The target was an SCP-2 sterol transfer family protein from Marinomonas spartinae, possibly a single domain of it. Its binding site was a largely helical patch, rich in methionine and bordered by strands and loops that carried several charged residues. The binder was a nanobody.

Target sequence: MSEVKAVFDAMLGRFDADEADDMSAVFQFDMDEGEHYHLSIEDGKCALAEGEHDDPTVTLEMDLQTLKDVMSGELDGMAAFMQGKIRADGDVMLATKLTQIFPH

Starting nanobody sequence: QVQLQESGGGLVQAGGSLRLSCATSTHLSNILNMAWFRQAPGKEREFVAVLLISLGSTDYANSVKNRFTISRDNAKNTVYLQMNSLKPEDTAVYYCAAVLLALAGRLNEDSINWGQGTQVTVSS

Computed backbone of the complex, before any changes:
């Protein structure tokens, strides 16, 4: 199991269905390390899959350390974007909710 | 494109306070976020504070937490940085930055609108 996969598995385990109520979204993560994952949310459920989704709601590009720092609360997600550590395409407002949906 | 104009910088004694202003050329509702960064001589630009406009949420660098407060005045299309308990290490050029809501389709370094900066000097 790759270190990247382990981080996404941990994120999935932290999924808060109440925070994602009525949400229908696909978060595509294109990791700088070369791996791709997407988290799909619908009907209060979240699924993790490897690869590129055909129609993600938002695509985020970052390295693994940045993902860890953001999801742990050590680095603000918008601060990471402003510093060039995260690149985003799509529904950025939805992406700002990630730490609420997957609290640490 | 949005124009950002910083003001309020100057010379202040350690322990003092300053309020920086960043006036925008557009209504704040057109802005995704506003942030303050600073750059001391010979150092890289560093994050200070961010305000997510629609959510109202804020965050701060650890070095300025509980001393600096970011706020806004929607009627004036202006964001502020209240800096209290200033220290010599706060000496820097402070930059205002903004990302427009209309540019949220793909965010990269070119999506960030920067002001020209305002000098803050804290003497011991």
């Amino acid at each position: 199991m790759s270190e990247v996969k382990a981080v996404f598995d941990a994120m999935l385990g932290r999924f808060d269905a109440d925070e994602a109520d009525d949400m229908s979204a696909v978060f595509q993560f294109d990791m700088d390390e070369g791996e791709h994952y997407h988290l799909s949310i619908e009907d209060g459920k979240c699924a993790l899959a490897e690869g590129e989704h055909d129609d993600p709601t938002v695509t985020l590009e970052m390295d693994l350390q940045t993902l860890k720092d953001v999801m742990s609360g050590e680095l603000d997600g918008m601060a990471a974007f402003m510093q060039g550590k995260i690149r985003a395409d799509g529904d950025v407002m939805l992406a700002t909710k990630l730490t609420q949906i997957f609290p640490h | 494109q949005v124009q950002l104009q910083e003001s309020g910088g100057g010379l202040v004694q350690a322990g003092g306070s300053l309020r920086l202003s960043c006036a925008t050329s557009t209504h704040l509702s057109n802005i995704l976020n506003m942030a303050w960064f600073r750059q001391a001589p010979g150092k890289e630009r560093e994050f200070v504070a961010v305000l997510l406009i629609s959510l109202g949420s804020t965050d701060y660098a650890n070095s300025v937490k509980n001393r600096f407060t970011i706020s806004r005045d929607n009627a004036k299309n202006t964001v502020y940085l209240q800096m209290n308990s200033l220290k010599p290490e706060d000496t820097a050029v402070y930059y205002c930055a903004a990302v427009l809501l209309a540019l949220a389709g793909r965010l990269n370094e070119d999506s960030i609108n920067w002001g020209q900066g305002t000098q803050v000097t804290v003497s011991s």

Residues are numbered sequentially along each chain, without an antibody numbering scheme, and belong to the nanobody unless assigned to the target. At the start, Leu32, Asn33 and Ala35 of CDR1 lay against target Met93, Met78 and Met82, respectively. Framework Phe37 and Phe47 covered target Ala79, Met82 and Gln83, while CDR2 approached target Asp76 and CDR3 reached target Phe81, Met82 and Val92.

All structures and binding changes described here were computed predictions, not measurements.

## Design 1: I112V

The change I112V shortened a CDR3 side chain that rested on target Phe81 and Met82. In terms of predicted binding, it was an improvement over the starting design and became the running best. Val112 kept the contact with target Met82 and lost that with Phe81. The smaller residue may have let the loop settle more comfortably, though the contacts alone did not explain the gain.

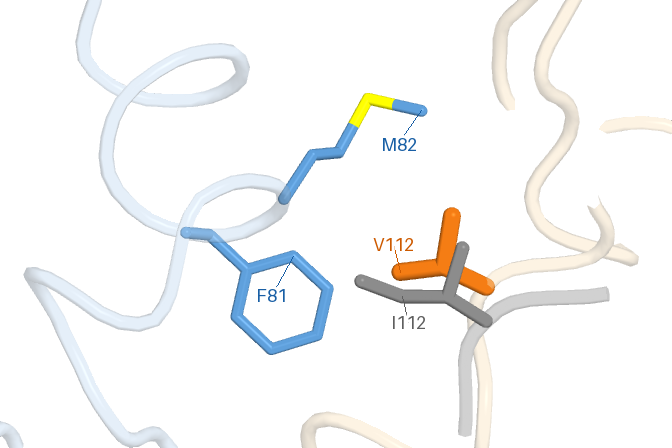
I112V is shown beside target Phe81 and Met82, with the old side chain gray, the new one orange and target residues blue. Each close-up shows one of several predicted models, with close polar atoms joined by dashes; the text follows the consensus of the predictions, so the two can differ.

## Design 2: A35L+L107I

In A35L+L107I, the first change enlarged the alanine facing target Met82, and the second moved the branch point of a CDR3 leucine touching target Phe81 and Val92. Introducing the pair gave far looser predicted binding, and it was dropped. The nanobody could no longer be placed reliably on the target. Crowding at position 35 was a plausible cause, but the two changes were not separated.

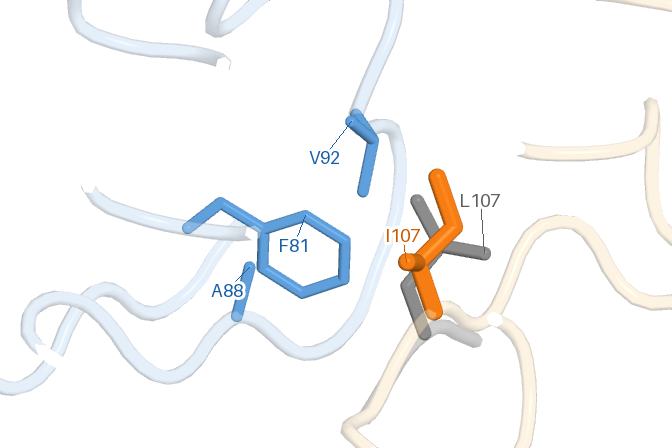
L107I is shown near target Phe81, Ala88 and Val92, with the variant laid onto the earlier design's pose.

## Design 3: V50E

V50E put an acid in place of a CDR2 valine that only grazed target Asp76 and Met78. Adding it was expected to make binding weaker, so Val50 stayed. No dependable bound arrangement emerged. A carboxylate here would probably have been repelled by the target's aspartate and poorly hydrated beside its methionine.

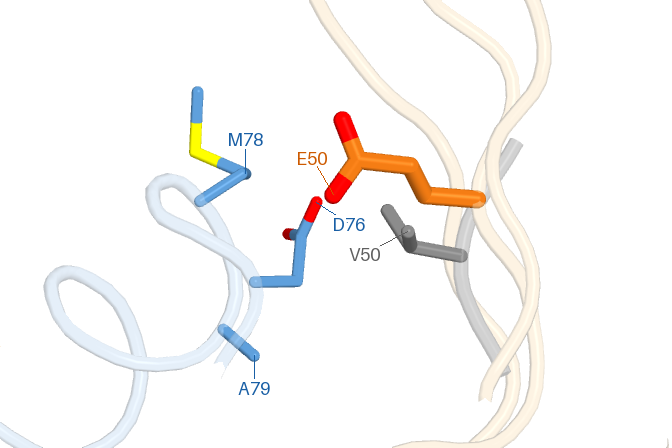
V50E is shown with target Asp76, Met78 and Ala79.

## Design 4: G105Y

Gly105 in CDR3 formed a backbone-to-backbone hydrogen bond with target Gly90, and G105Y gave it a large aromatic side chain. The variant's predicted affinity was roughly maintained, and the running best stood. Tyr105 made the same bond, which required no side-chain atoms, and its ring apparently added little.

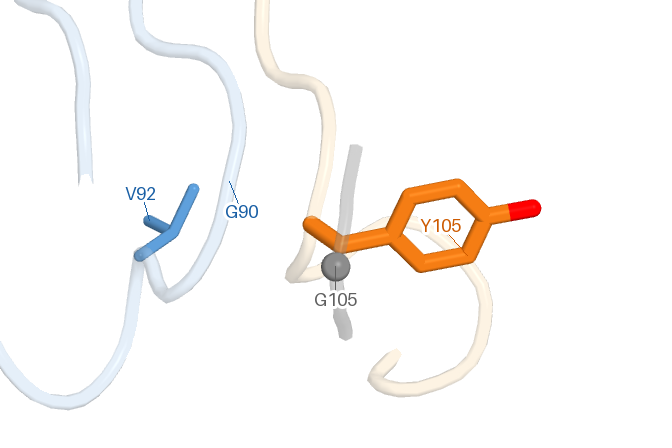
G105Y is shown with target Gly90 and Val92.

## Design 5: G105N

G105N placed a polar amide on the same glycine, opposite target Gly90. In the prediction, this mutant looked like an even trade and was not kept. Asn105 preserved the main-chain hydrogen bond, but its amide found no steady partner.

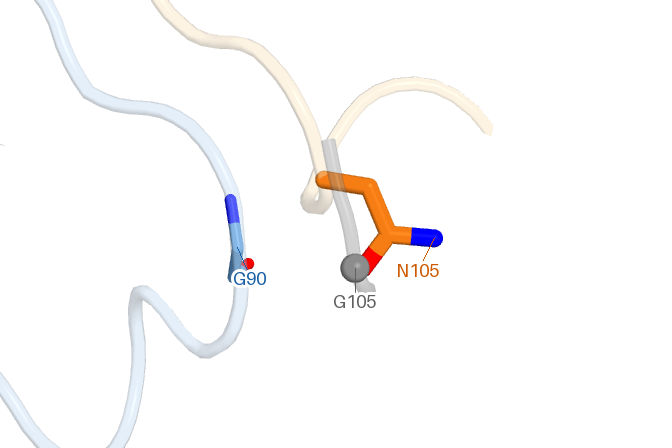
G105N is shown with target Gly90.

## Design 6: G105S

G105S added a small hydroxyl side chain to the residue bonded to target Gly90. For computed binding, it was neither a gain nor a loss relative to the running best, and glycine remained. The backbone bond again survived, suggesting that it did not depend on glycine's unusual flexibility.

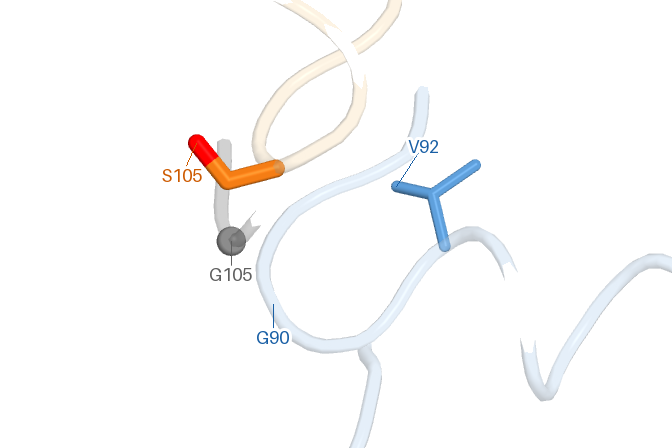
G105S is shown with target Gly90 and Val92.

## Design 7: L107Y

L107Y exchanged the leucine lying on target Phe81 and Val92 for an aromatic residue. Its introduction gave tighter predicted binding, and it joined I112V in the running best.

Tyr107 kept both contacts and also lay against target Ala88, with which it formed a backbone-to-backbone hydrogen bond. Elsewhere, Arg106 gained a salt bridge to target Glu61, Asn33 reached target Met82, and Leu101 replaced Leu32 against target Met93. The broad ring probably filled this nonpolar surface better and helped seat CDR3 along the target's strand.

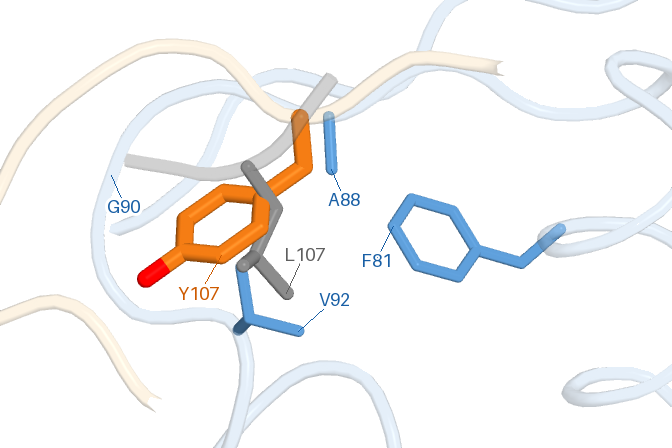
L107Y is shown with target Phe81, Ala88, Gly90 and Val92.

## Design 8: A35I+G105W

A35I+G105W added bulk both to the alanine against target Met82 and to the glycine bonded to target Gly90. Together the changes were expected to make binding much weaker, and neither was retained. The complex could not be modelled with confidence. Since position 105 had accepted tyrosine, suspicion fell on Ile35, although tryptophan could have caused trouble of its own.

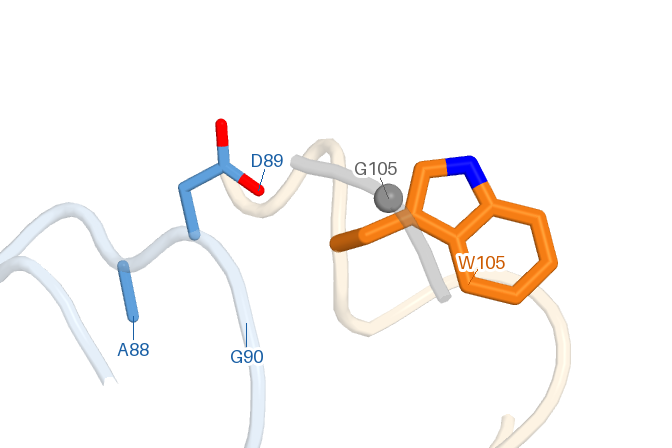
G105W is shown near target Ala88, Asp89 and Gly90, with the variant superimposed on the earlier design's pose.

## Design 9: N33S+L103S

N33S+L103S introduced two serines, replacing a CDR1 asparagine that touched target Met82 and a CDR3 leucine with no lasting target contact. The variant's predicted affinity increased greatly, and both changes entered the running best.

Ser33 sat against target Met78, while Ser103 had no steady partner. Leu52 also gained contact with target Met78 and Leu32 returned to target Met93, although Asn108 left target Arg87. A smaller residue at 33 may have let CDR1 and CDR2 close in on the methionines, but an effect of Ser103 on loop shape could not be excluded.

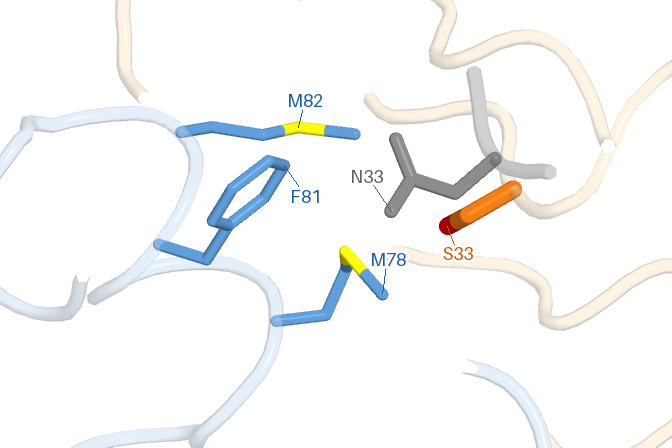
N33S is shown with target Met78, Phe81 and Met82.

## Design 10: S33D

S33D made the serine beside target Met78 larger and negatively charged. As modelled, the mutant looked like a step backward and was set aside. Asp33 touched target Met78 and Met82, and Asn108 regained target Arg87, but Leu52 lost its hold on target Met78. This partly undid the previous rearrangement, and holding a carboxylate against two methionines probably carried a desolvation cost.

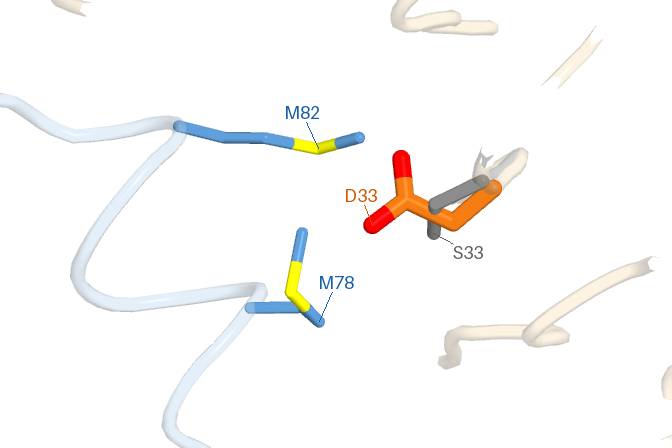
S33D is shown with target Met78 and Met82.

## Design 11: S33H

S33H replaced that same serine at target Met78 with histidine. In predicted binding, it was a large step backward from the running best, which kept Ser33. His33 touched target Met82 instead of Met78, and Val99 in CDR3 lost contact with target Phe81. Taken with the asparagine and aspartate results, this suggested that space at position 33 was limited, whatever the charge.

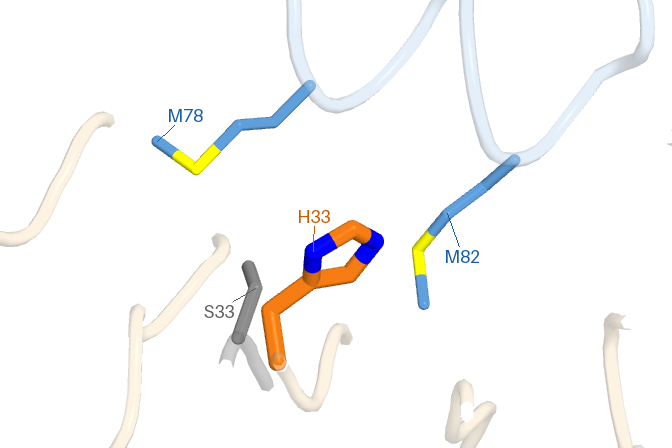
S33H is shown with target Met78 and Met82.

## Design 12: L32F+R106S

L32F+R106S altered two loops. Leu32 had touched target Met78 and Met93, while Arg106 had paired with target Glu61 and lain near the like charge of target Arg87. Introducing both changes loosened predicted binding, and they were discarded.

Phe32 kept the leucine's contacts and added target Val92, and Ser106 hydrogen-bonded to target Asp89. The lost salt bridge may have outweighed these additions, or the rigid ring may have fitted less well than leucine.

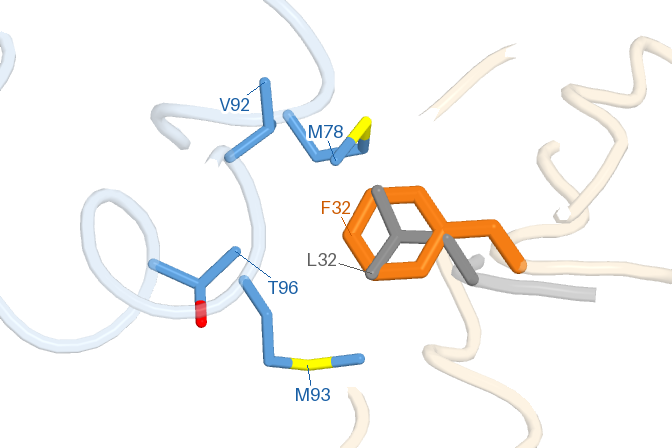
L32F is shown with target Met78, Val92, Met93 and Thr96.

## Design 13: G105N

G105N was now made in a nanobody carrying Tyr107 and the two new serines, with Gly105 still bonded to target Gly90. Adding it was expected to leave binding essentially no different, and it was not adopted. Asn105 retained the backbone bond, so the position appeared just as tolerant in the altered loop.

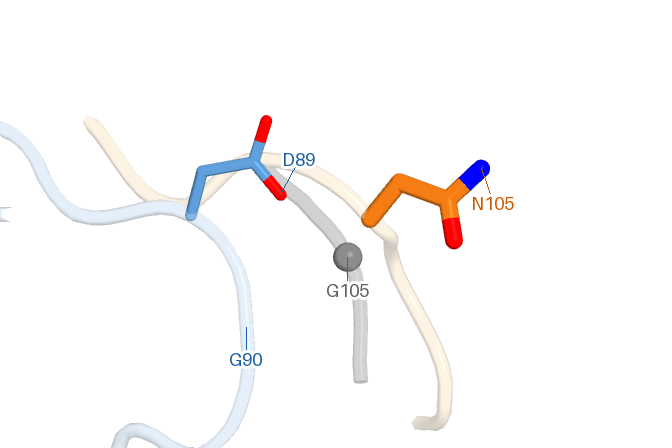
G105N is shown with target Asp89 and Gly90.

## Design 14: Y107L

Y107L restored leucine where tyrosine touched target Phe81 and Val92 and shared a backbone hydrogen bond with target Ala88. The variant's computed affinity decreased, so Tyr107 stayed. Leu107 kept all these interactions, including the hydrogen bond, so the contacts did not explain the loss. The flat ring may simply have covered the same partners more fully.

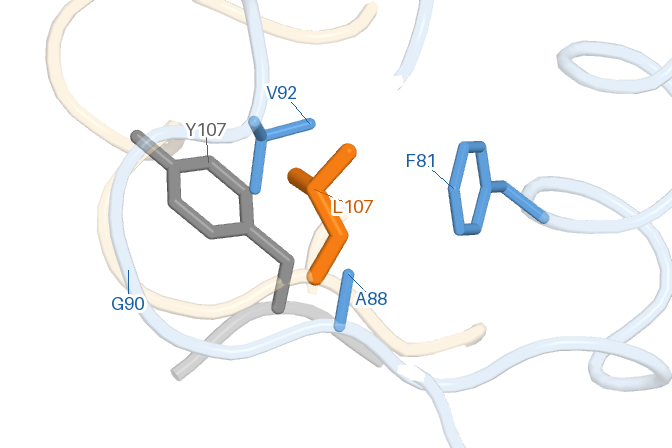
Y107L is shown with target Phe81, Ala88, Gly90 and Val92.

## Design 15: L32K+A35V

L32K+A35V put a charge where leucine met target Met78 and Met93, and a branched side chain where alanine met target Met82. The mutant looked like a major setback in predicted binding and was rejected. No trustworthy pose was found. Lysine probably suited the methionines poorly, but every design enlarging Ala35 had now fared this way, which pointed to a tight fit there without proving it.

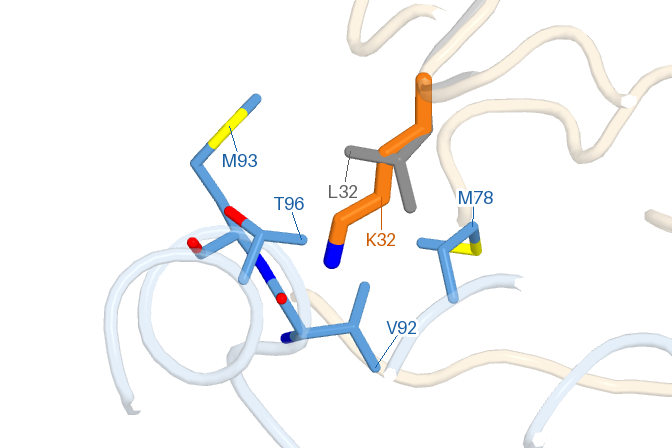
L32K is shown near target Met78, Val92, Met93 and Thr96, with the variant overlaid on the earlier design's pose.

## Design 16: L52Y+L100P

L52Y+L100P replaced a CDR2 leucine resting on target Met78 and Thr96 and a CDR3 leucine without a steady target partner. In terms of modelled binding, the pair was an improvement over the running best and was carried forward.

Tyr52 kept the old contacts, leaned against target Asp76, and hydrogen-bonded both to that aspartate and to the backbone of target Met78. Leu32 and Leu55 gained contact with target Thr96, and Ala97 with target Met82. Tyrosine seemed suited to this boundary between nonpolar and polar surface, since it offered both a ring and a hydroxyl. Pro100 made no lasting contact but may have contributed by stiffening CDR3.

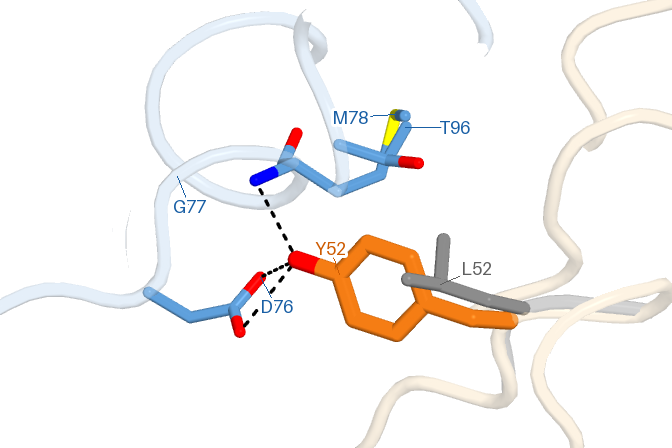
L52Y is shown with target Asp76, Gly77, Met78 and Thr96.

## Design 17: S54W+Y107F

S54W+Y107F enlarged a CDR2 serine touching target Met93 and removed the hydroxyl from the tyrosine on target Phe81, Ala88 and Val92. With both introduced, predicted binding held steady, and the running best was unchanged.

Trp54 still touched target Met93, Phe107 kept the tyrosine's packing and backbone bond, and Phe37 gained target Ala79. Unless the two changes offset each other, the ring at 107 mattered more than its hydroxyl.

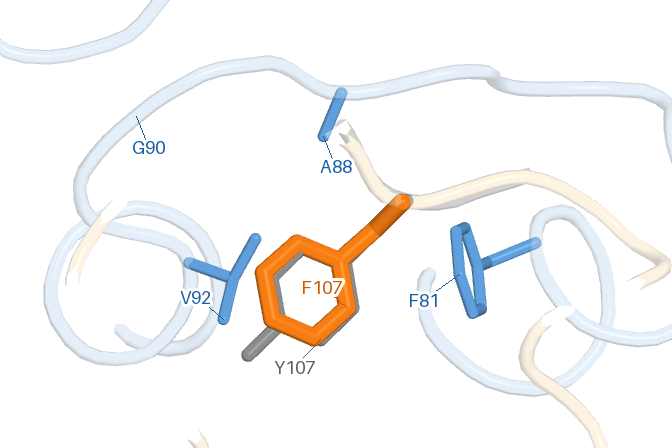
Y107F is shown with target Phe81, Ala88, Gly90 and Val92.

## Design 18: G105E

G105E brought a negative charge to the position hydrogen-bonded to target Gly90. Adding it was predicted to make little difference to binding, and Gly105 was kept. Glu105 only brushed target Ala88, Asp89 and Gly90, and the backbone bond was no longer seen. Even that bond therefore seemed dispensable in this design.

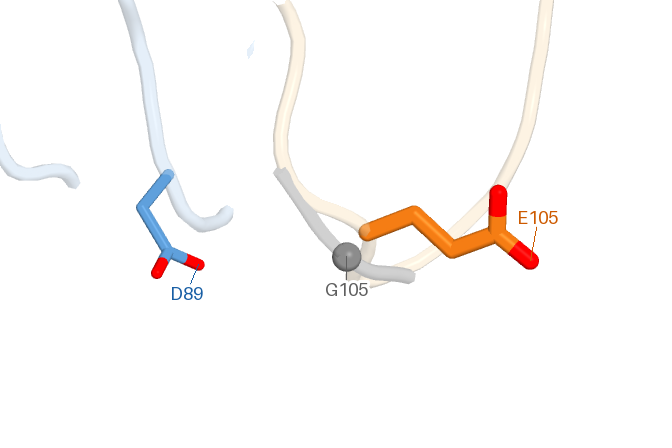
G105E is shown with target Asp89.

## Design 19: Y52E+V99A

Y52E+V99A replaced the tyrosine engaging target Asp76, Met78 and Thr96 with an acid, and trimmed the valine lying on target Phe81 and Met82. The variant's predicted affinity decreased sharply, and the running best stood.

Glu52 held no steady contact, and Ala99 only skimmed target Met78, Phe81 and Met82. Ser54 lost target Met93 and Leu55 lost target Thr96 and Lys97, though Phe37 gained target Ala79. Repulsion from target Asp76 may have displaced CDR2 while alanine left a hydrophobic gap, but the share of each was unknown.

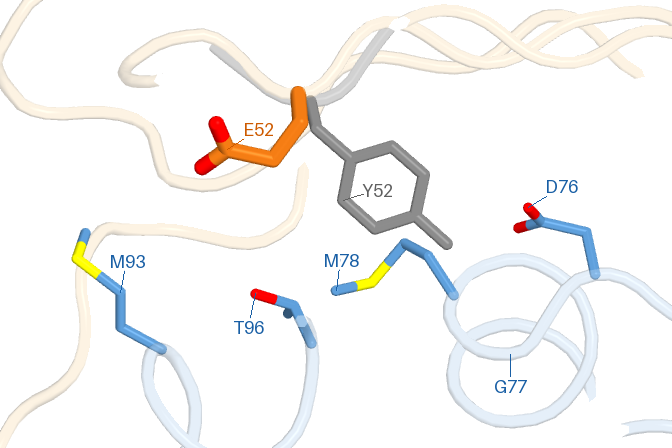
Y52E is shown with target Asp76, Gly77, Met78, Met93 and Thr96.

## The final design and what the target favored

The best design overall was design 16, which carried N33S+L52Y+L100P+L103S+L107Y+I112V. It was predicted to bind far better than the starting nanobody, with a confidently modelled interface.

Final nanobody sequence: QVQLQESGGGLVQAGGSLRLSCATSTHLSNILSMAWFRQAPGKEREFVAVLYISLGSTDYANSVKNRFTISRDNAKNTVYLQMNSLKPEDTAVYYCAAVPLASAGRYNEDSVNWGQGTQVTVSS

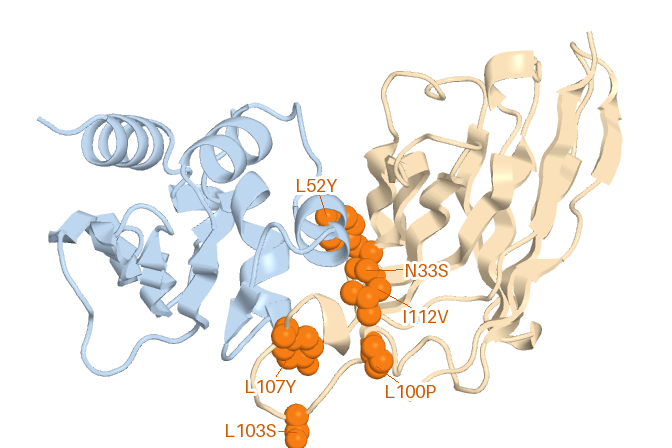
The whole final complex is shown with the target pale blue, the binder pale orange and the side chains that differ from the start as orange spheres.

The predictions favored close nonpolar coverage of target Met78, Phe81, Met82, Val92 and Met93, supplied by Leu32, Phe37, Val50, Val99, Leu101 and Val112. Fit appeared to matter more than bulk: valine outperformed isoleucine at 112, and the small Ser33 and Ala35 sat directly against the target's methionines.

Around this core, they favored an aromatic ring at 107, against target Phe81, Ala88 and Val92, a preference seen with single changes in both directions. The best design also had a hydrogen-bonding tyrosine at 52 beside target Asp76 and an arginine at 106 paired with target Glu61, although neither was tested alone. Position 105 accepted varied side chains without benefit.

The predictions argued against acids at 50 and probably 52, near target Asp76, and against aspartate or histidine at 33. With less certainty, because the changes came in pairs, they also argued against enlarging Ala35, putting a charge at 32, shrinking Val99 or giving up Arg106.